The binder covers a helical surface on a bacterial YdcH family protein, where glutamates and other polar residues lie among leucines, alanines, an isoleucine and a methionine.

Target sequence: MDMSAADPVRDELLKNNQEFRELVHQHEEHEKRLSELQHLSFPSDEEQLEETALKRQKLAIKDEIYAMMHHAQAGH

Starting antibody Fv: VH: QVQLVQSGAEVKKPGASVKVSCKAFGYDFTSPYMHWVRQAPGQGLEWVGWITLSSGNANYAQKFQGRVTMTRDTSISTAYMELSRLRSDDTAVYYCARSSIVVPSYTIWGQGTMVTVSS VL: DIQMTQSPSSVSASVGDRVTIACRASESVVRFLNWYQQRPGKAPQLLIYAASKLASGVPSRFSGSGSGTDFTLTINSLQPEDFATYYCQQNALQSMTFGGGTKLEIK

Backbone model:
Amino acid sequence: MDMSAADPVRDELLKNNQEFRELVHQHEEHEKRLSELQHLSFPSDEEQLEETALKRQKLAIKDEIYAMMHHAQAGH
Amino acid sequence: QVQLVQSGAEVKKPGASVKVSCKAFGYDFTSPYMHWVRQAPGQGLEWVGWITLSSGNANYAQKFQGRVTMTRDTSISTAYMELSRLRSDDTAVYYCARSSIVVPSYTIWGQGTMVTVSS
Amino acid sequence: DIQMTQSPSSVSASVGDRVTIACRASESVVRFLNWYQQRPGKAPQLLIYAASKLASGVPSRFSGSGSGTDFTLTINSLQPEDFATYYCQQNALQSMTFGGGTKLEIK
Repeated sequence: MDMSAADPVRDELLKNNQEFRELVHQHEEHEKRLSELQHLSFPSDEEQLEETALKRQKLAIKDEIYAMMHHAQAGH
Repeated sequence: QVQLVQSGAEVKKPGASVKVSCKAFGYDFTSPYMHWVRQAPGQGLEWVGWITLSSGNANYAQKFQGRVTMTRDTSISTAYMELSRLRSDDTAVYYCARSSIVVPSYTIWGQGTMVTVSS
Repeated sequence: DIQMTQSPSSVSASVGDRVTIACRASESVVRFLNWYQQRPGKAPQLLIYAASKLASGVPSRFSGSGSGTDFTLTINSLQPEDFATYYCQQNALQSMTFGGGTKLEIK
């Protein structure tokens, strides 16, 4: 299941489901912040903890997105 | 709208087990996570654990490891929490709640189930 | 295990007052900190997530701040409906914890 590809199920969820839109938004925000942290030459201990926490949360968001898309496909 | 309806109040003796159900009404049972949170009379909120409704994978608070089991039956849109070897300090209202770990804005809570453990 | 400590445990205030509630984590939760409001006999309701973001429908008199280990919920110009118990809750790790709560009472 590719959450980034043009997919009719994803497009329908984006149109009709506020929770799904927020998950996609949070995934994008996590990716943006992770990119910033990964470009640091000398990250602080706090920045290293933030990177680790964001990576864990990004995986959880991806799993939730995947689950919602799978559920919507099965219901058609 | 998703609505969560929990099973009725239970009175149990120490050493027994209790299984609380949480039935979802609405279109989307398998997403997001189902959490269980309890509240002893006059006390604060205590997280018990969560279950990923799509896969059935569960993660429990360390205090409850070995005593709690969370399951779900997607065919009847129902989640379960079973707590064994009950003691008097397990007396509490037990809530189910649908929420993302990371996107809590869309949290839906059940009405709560009172579990009383007394001899 | 992350432990969450709230202070004060209770506060007495009047309509129109400004109230500040503190939450401290035993180790950094970065900004992964939520605030809940609970009225007696009701399930908790989300007020603030990600330390400072207002949940849908929450009045702007509520605000959250902080990062790392120290967090604050502020209620400006208290209204009668704000008298309730408030909880912080971390979601930085798979194991989640709540603070002990702060009861806000009418003076």

HC and LC mark the binder's heavy and light chains, each numbered sequentially rather than by an antibody scheme. Every structure and outcome here is computed, and none is measured. Each step modifies the parent, meaning the best design so far.

## Step 1

HC Val102 rests against target Gln57 and Ile61, and LC Val30 against target Glu50. What does HC Val102Lys + LC Val30Ile do?

Result: It is expected to hurt greatly, so the parent stays. No reliable pose emerges. Burying a charge beside target Ile61 may be costly, but neither replacement is tested alone.

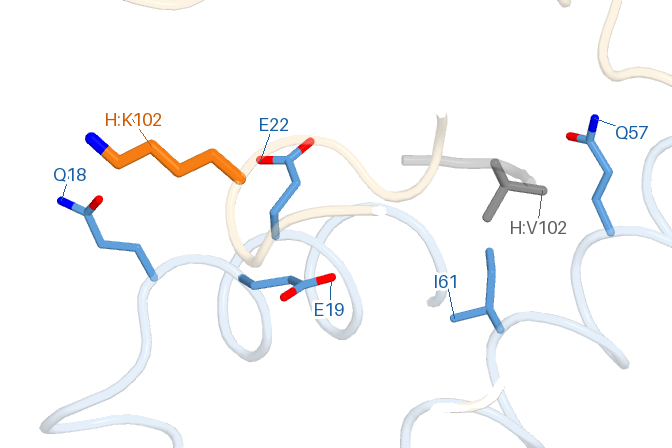
HC Val102Lys laid onto the parent's pose near target Glu22, Gln57 and Ile61, with the old side chain gray, the new one orange and target residues blue. These views use one predicted model apiece and draw its polar contacts as dashes; the description keeps to bonds found in a majority of the models.

## Step 2

HC Tyr33 lies against target Glu64, while LC Ser28 hydrogen-bonds to target Glu46. How does HC Tyr33Phe + LC Ser28Arg fare?

Result: The pair badly underperforms in silico and is dropped. Its placement is uncertain. Despite a complementary charge, arginine may be too long to reproduce serine's hydrogen bond.

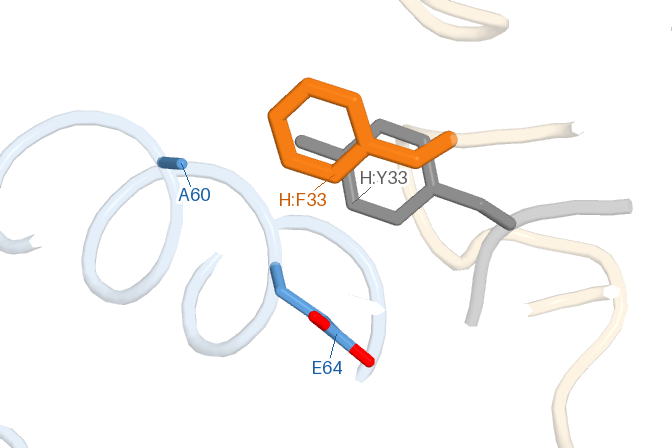
HC Tyr33Phe with target Ala60 and Glu64.

## Step 3

HC Tyr33 touches target Glu64, HC Ser100 hydrogen-bonds to it, and LC Ala92 has no stable contact. What follows from HC Tyr33Arg + HC Ser100Asn + LC Ala92Ser?

Result: These replacements are expected to hurt and are discarded. With no dependable pose, disruption around target Glu64 is only a possible explanation.

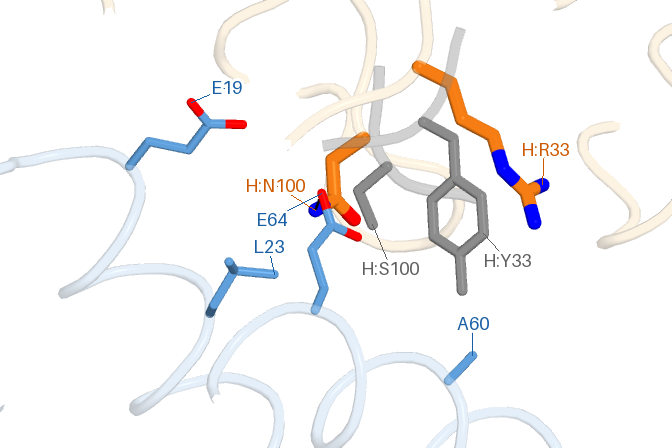
HC Ser100Asn + HC Tyr33Arg with target Glu19, Leu23, Ala60 and Glu64.

## Step 4

HC Ser31 has no consistent partner, and LC Asn91 grazes target Gln57. Does HC Ser31Asn + LC Asn91His matter?

Result: It underperforms in silico, leaving the parent in place. The variant cannot be positioned reliably, and the sparse original contacts do not explain why.

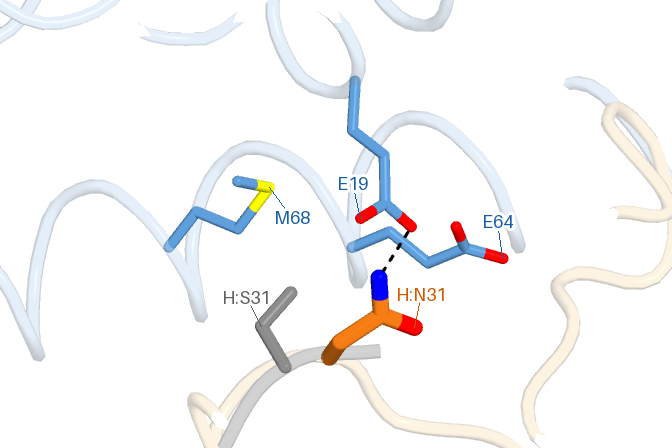
HC Ser31Asn with target Glu19, Glu64 and Met68.

## Step 5

HC Tyr106 leans on target Gln18 and Glu19. HC Pro32 brushes target Glu64, as LC Leu93 does target Arg56. What about HC Pro32Lys + HC Tyr106Lys + LC Leu93Gln?

Result: The variant roughly ties in silico and is not kept. In a shifted pose, HC Lys32 has no steady partner, while HC Lys106 and LC Gln93 only graze target Glu19 and Arg56, respectively. New packing elsewhere, including HC Ile101 on target Gln57, may offset the losses.

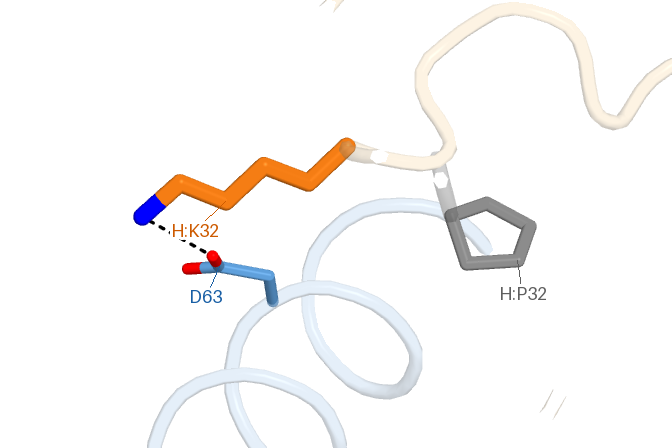
HC Pro32Lys near target Asp63, with the parent laid onto the new pose.

## Step 6

HC Thr30 skims target Ala67 and His71. HC Val102 meets target Gln57 and Ile61, and HC Val103 meets target Glu22, Leu23 and Gln26. How does HC Thr30His + HC Val102His + HC Val103Trp compare?

Result: Expected to hurt severely, it is rejected. No trustworthy pose remains, perhaps because rings overfill the space the valines occupy.

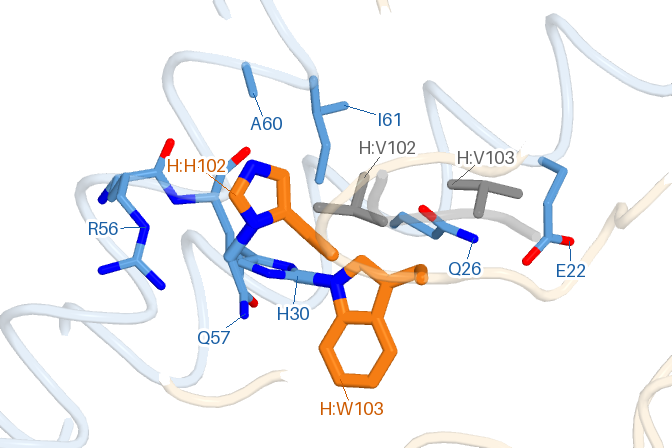
HC Val102His + HC Val103Trp with target Glu22, Gln26, Gln57 and Ile61.

## Step 7

HC Val102 contacts target Gln57 and Ile61, LC Ser28 hydrogen-bonds to target Glu46, and LC Asn91 just reaches target Gln57. What does HC Val102Thr + LC Ser28Lys + LC Asn91Tyr bring?

Result: It underperforms heavily in silico, and the parent stands. The pose is unresolved. Threonine matches valine's size, so its polarity could matter, though either larger LC side chain could also be responsible.

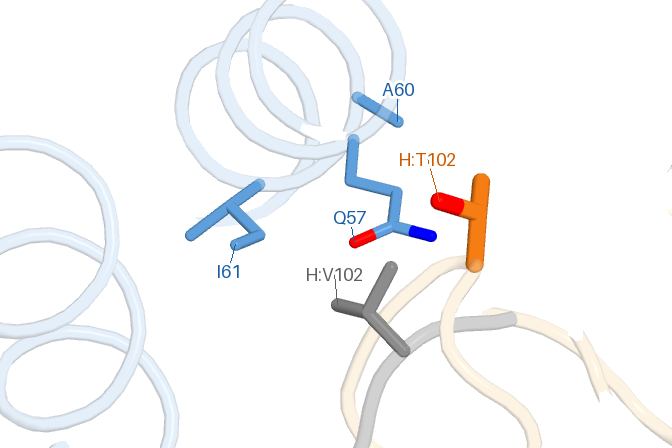
HC Val102Thr with target Gln57, Ala60 and Ile61.

## Step 8

HC Ile101 lightly contacts target Glu64, and HC Tyr106 lies on target Gln18 and Glu19. What happens with HC Ile101Pro + HC Tyr106Arg?

Result: The pair outperforms in silico and becomes the parent. The pose shifts, and HC Pro101 settles against target Gln57. HC Arg106 forms a salt bridge with target Glu19 and touches target Met68, while HC Ser105 hydrogen-bonds to the same glutamate. HC Val102 trades target Gln57 for Gln26. Arginine plausibly suits this acidic patch and proline may stiffen the loop, but their contributions cannot be separated.

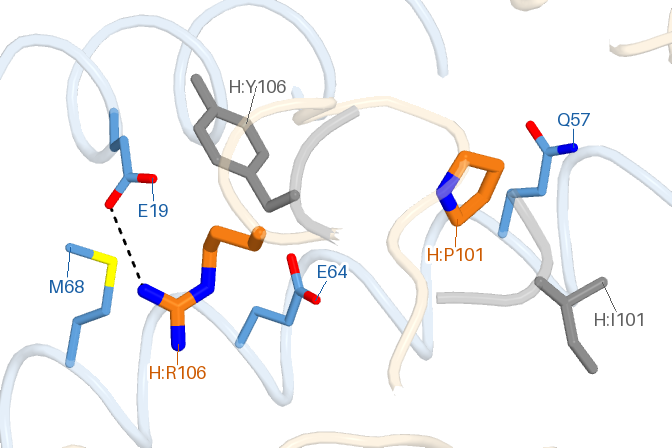
HC Tyr106Arg + HC Ile101Pro with target Glu19, Gln57, Glu64 and Met68, the old binder laid onto the new pose.

## Step 9

HC Val102 now sits against target Gln26 and Ile61, HC Arg106 engages target Glu19 and Met68, and LC Asn91 brushes target Arg56 and Gln57. Where does HC Val102Tyr + HC Arg106Asn + LC Asn91Lys lead?

Result: The set is expected to hurt greatly and is dropped. No credible pose is found. Crowding by tyrosine and removal of the salt bridge are both plausible causes.

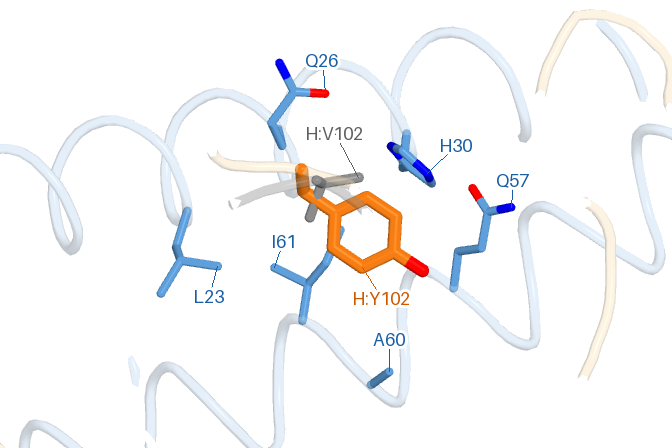
HC Val102Tyr with target Gln26, His30, Gln57 and Ile61.

## Step 10

LC Arg31 lacks a lasting contact, and LC Gln94 rests on target Arg56. How does LC Arg31Tyr + LC Gln94Thr perform?

Result: It outperforms by a wide margin in silico, and both replacements carry forward. LC Tyr31 lies against target Glu50 and hydrogen-bonds to it, LC Thr94 still meets target Arg56, and LC Val30 gains target Leu49. Tyrosine's ring and hydroxyl may explain the gain, although it is not tested alone.

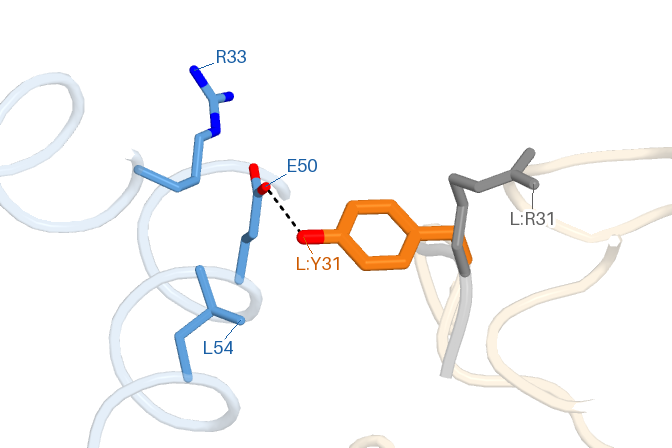
LC Arg31Tyr with target Arg33, Glu50 and Leu54.

## Step 11

LC Asn91 makes a backbone hydrogen bond to target Arg56, and LC Leu93 grazes target Leu49 and Arg56. What does LC Asn91Leu + LC Leu93Arg change?

Result: It is expected to make little difference, so the parent stays. LC Leu91 loses the hydrogen bond, while LC Arg93 rests on target Leu49. That contact and added HC packing may balance the loss.

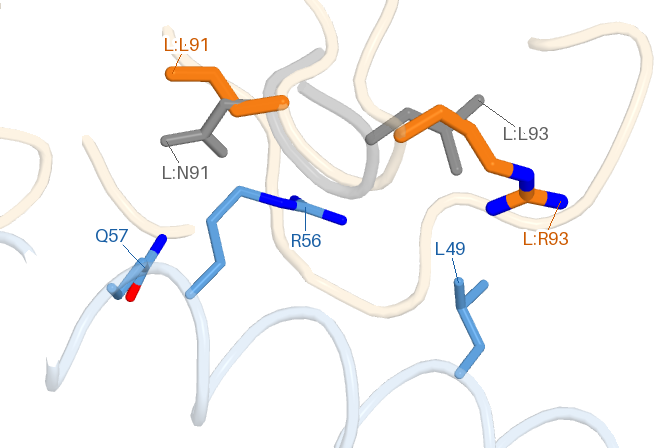
LC Leu93Arg + LC Asn91Leu with target Leu49, Arg56 and Gln57.

## Step 12

HC Val103 presses against target Glu22 and Leu23. HC Ser31 skims target Glu64, and LC Leu93 skims target Leu49 and Arg56. What comes of HC Ser31Ala + HC Val103Phe + LC Leu93Gln?

Result: This variant underperforms in silico and is set aside. HC Phe103 keeps valine's partners, and the other new residues touch only lightly. However, HC Ser105 loses its bond to target Glu19 and HC Arg106 leaves target Met68, suggesting that the ring displaces its loop neighbours.

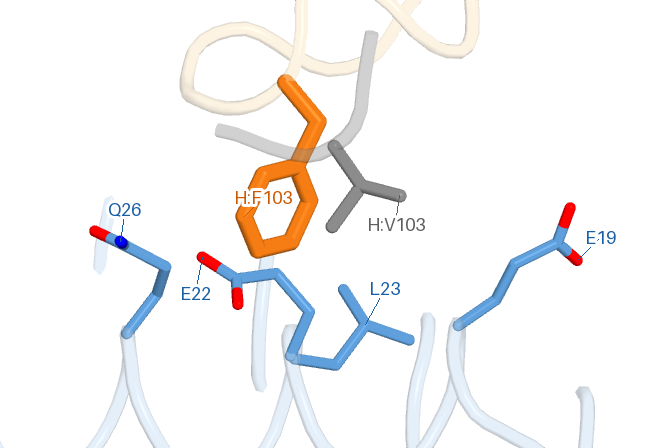
HC Val103Phe with target Glu19, Glu22, Leu23 and Gln26.

## Step 13

HC Pro32 brushes target Glu64, HC Tyr33 grazes target Arg56 and Ala60, and HC Val103 meets target Glu22 and Leu23. How does HC Pro32Phe + HC Tyr33Phe + HC Val103Phe fare?

Result: It is expected to hurt and is not kept. All three rings contact the target, yet HC Ser105 again loses target Glu19, and HC Arg106 loses target Met68 and a salt bridge to target Glu64. The recurring losses suggest that HC Phe103 is responsible.

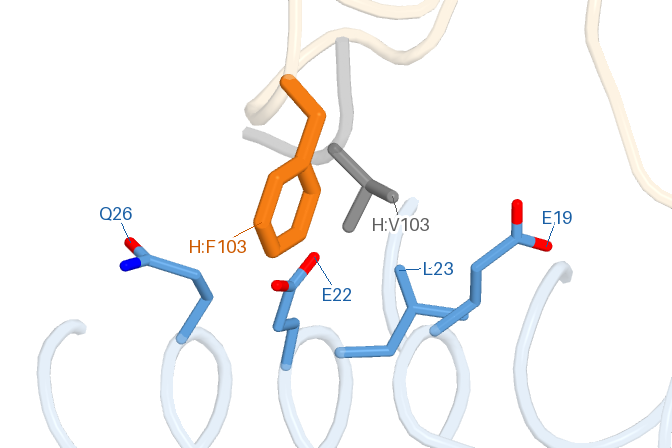
HC Val103Phe beside target Glu19, Glu22, Leu23 and Gln26.

## Step 14

LC Ala92 makes a backbone hydrogen bond to target Arg56. HC Ser31 just reaches target Glu64, as LC Leu93 does target Leu49 and Arg56. What about HC Ser31Ala + LC Ala92Leu + LC Leu93Gln?

Result: The set is expected to help and joins the parent. LC Leu92 keeps the backbone bond and adds packing against target Leu49. HC Ala31 has no stable contact, and LC Gln93 grazes target Arg56. Those two also appear in step 12, so the hydrophobic leucine pairing is the likeliest source of the gain.

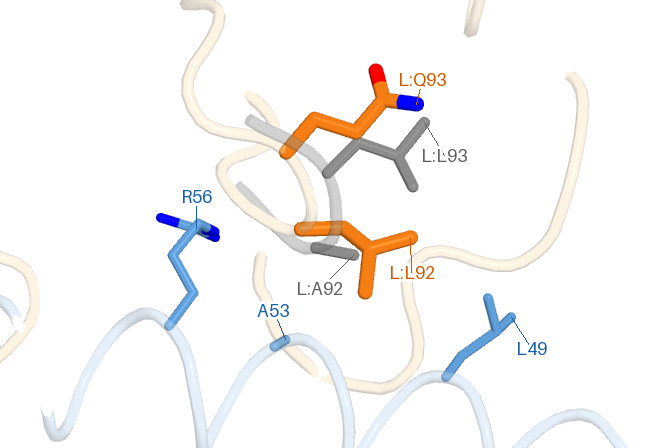
LC Ala92Leu + LC Leu93Gln with target Leu49, Ala53 and Arg56.

## Step 15

HC Tyr33 now has no regular partner, while HC Val102 lies against target Gln26 and Ile61. What does HC Tyr33Phe + HC Val102Gly do?

Result: It underperforms in silico and is discarded. HC Phe33 and HC Gly102 make only glancing contacts. HC Val103 shifts from target Leu23 to Gln26 and Ile61, and HC Pro101 loses target Gln57. Glycine probably leaves a gap and loosens the loop.

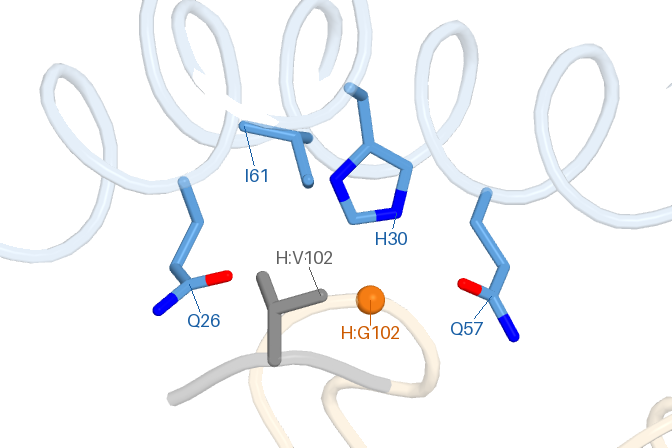
HC Val102Gly with target Gln26, His30, Gln57 and Ile61.

## The resulting design

The best design comes from step 14 and far outperforms the start in silico, with a confidently predicted interface. It carries HC Ser31Ala + HC Ile101Pro + HC Tyr106Arg + LC Arg31Tyr + LC Ala92Leu + LC Leu93Gln + LC Gln94Thr.

Final sequence: VH: QVQLVQSGAEVKKPGASVKVSCKAFGYDFTAPYMHWVRQAPGQGLEWVGWITLSSGNANYAQKFQGRVTMTRDTSISTAYMELSRLRSDDTAVYYCARSSPVVPSRTIWGQGTMVTVSS VL: DIQMTQSPSSVSASVGDRVTIACRASESVVYFLNWYQQRPGKAPQLLIYAASKLASGVPSRFSGSGSGTDFTLTINSLQPEDFATYYCQQNLQTSMTFGGGTKLEIK

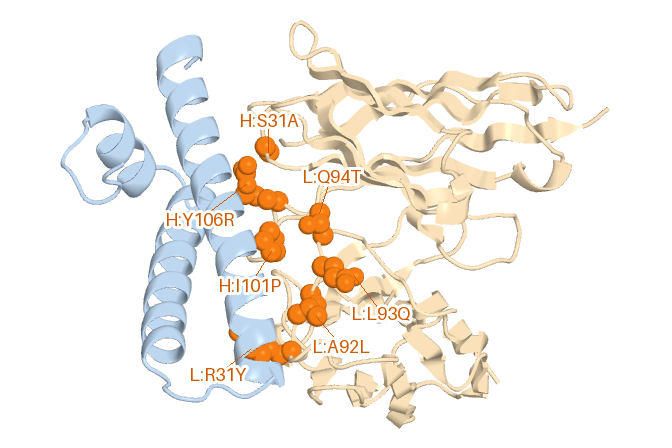
The final complex, with the target pale blue, the binder pale orange and side chains that differ from the start as orange spheres.

The predictions favor a third HC loop with a compact nonpolar centre: HC Pro101 on target Gln57, HC Val102 on target Gln26 and Ile61, and HC Val103 on target Glu22 and Leu23. Around it they favor hydroxyls and positive charges, with HC Arg98 and HC Ser100 meeting target Glu64, HC Ser105 meeting target Glu19, and HC Arg106 bridging both glutamates.

On the light chain, they favor hydrogen bonds from LC Ser28 to target Glu46 and from LC Tyr31 to target Glu50. Hydrophobic cover comes from LC Phe32 over target Ala53 and Leu54, and from LC Val30 and LC Leu92 over target Leu49, while backbone bonds at LC positions 91 and 92 hold target Arg56.

They disfavor replacing HC Val102, placing large rings at HC position 103, or putting long basic side chains at LC position 28, although each warning rests on combined replacements. Extra packing appears most useful where it preserves the existing hydrogen bonds and salt bridges.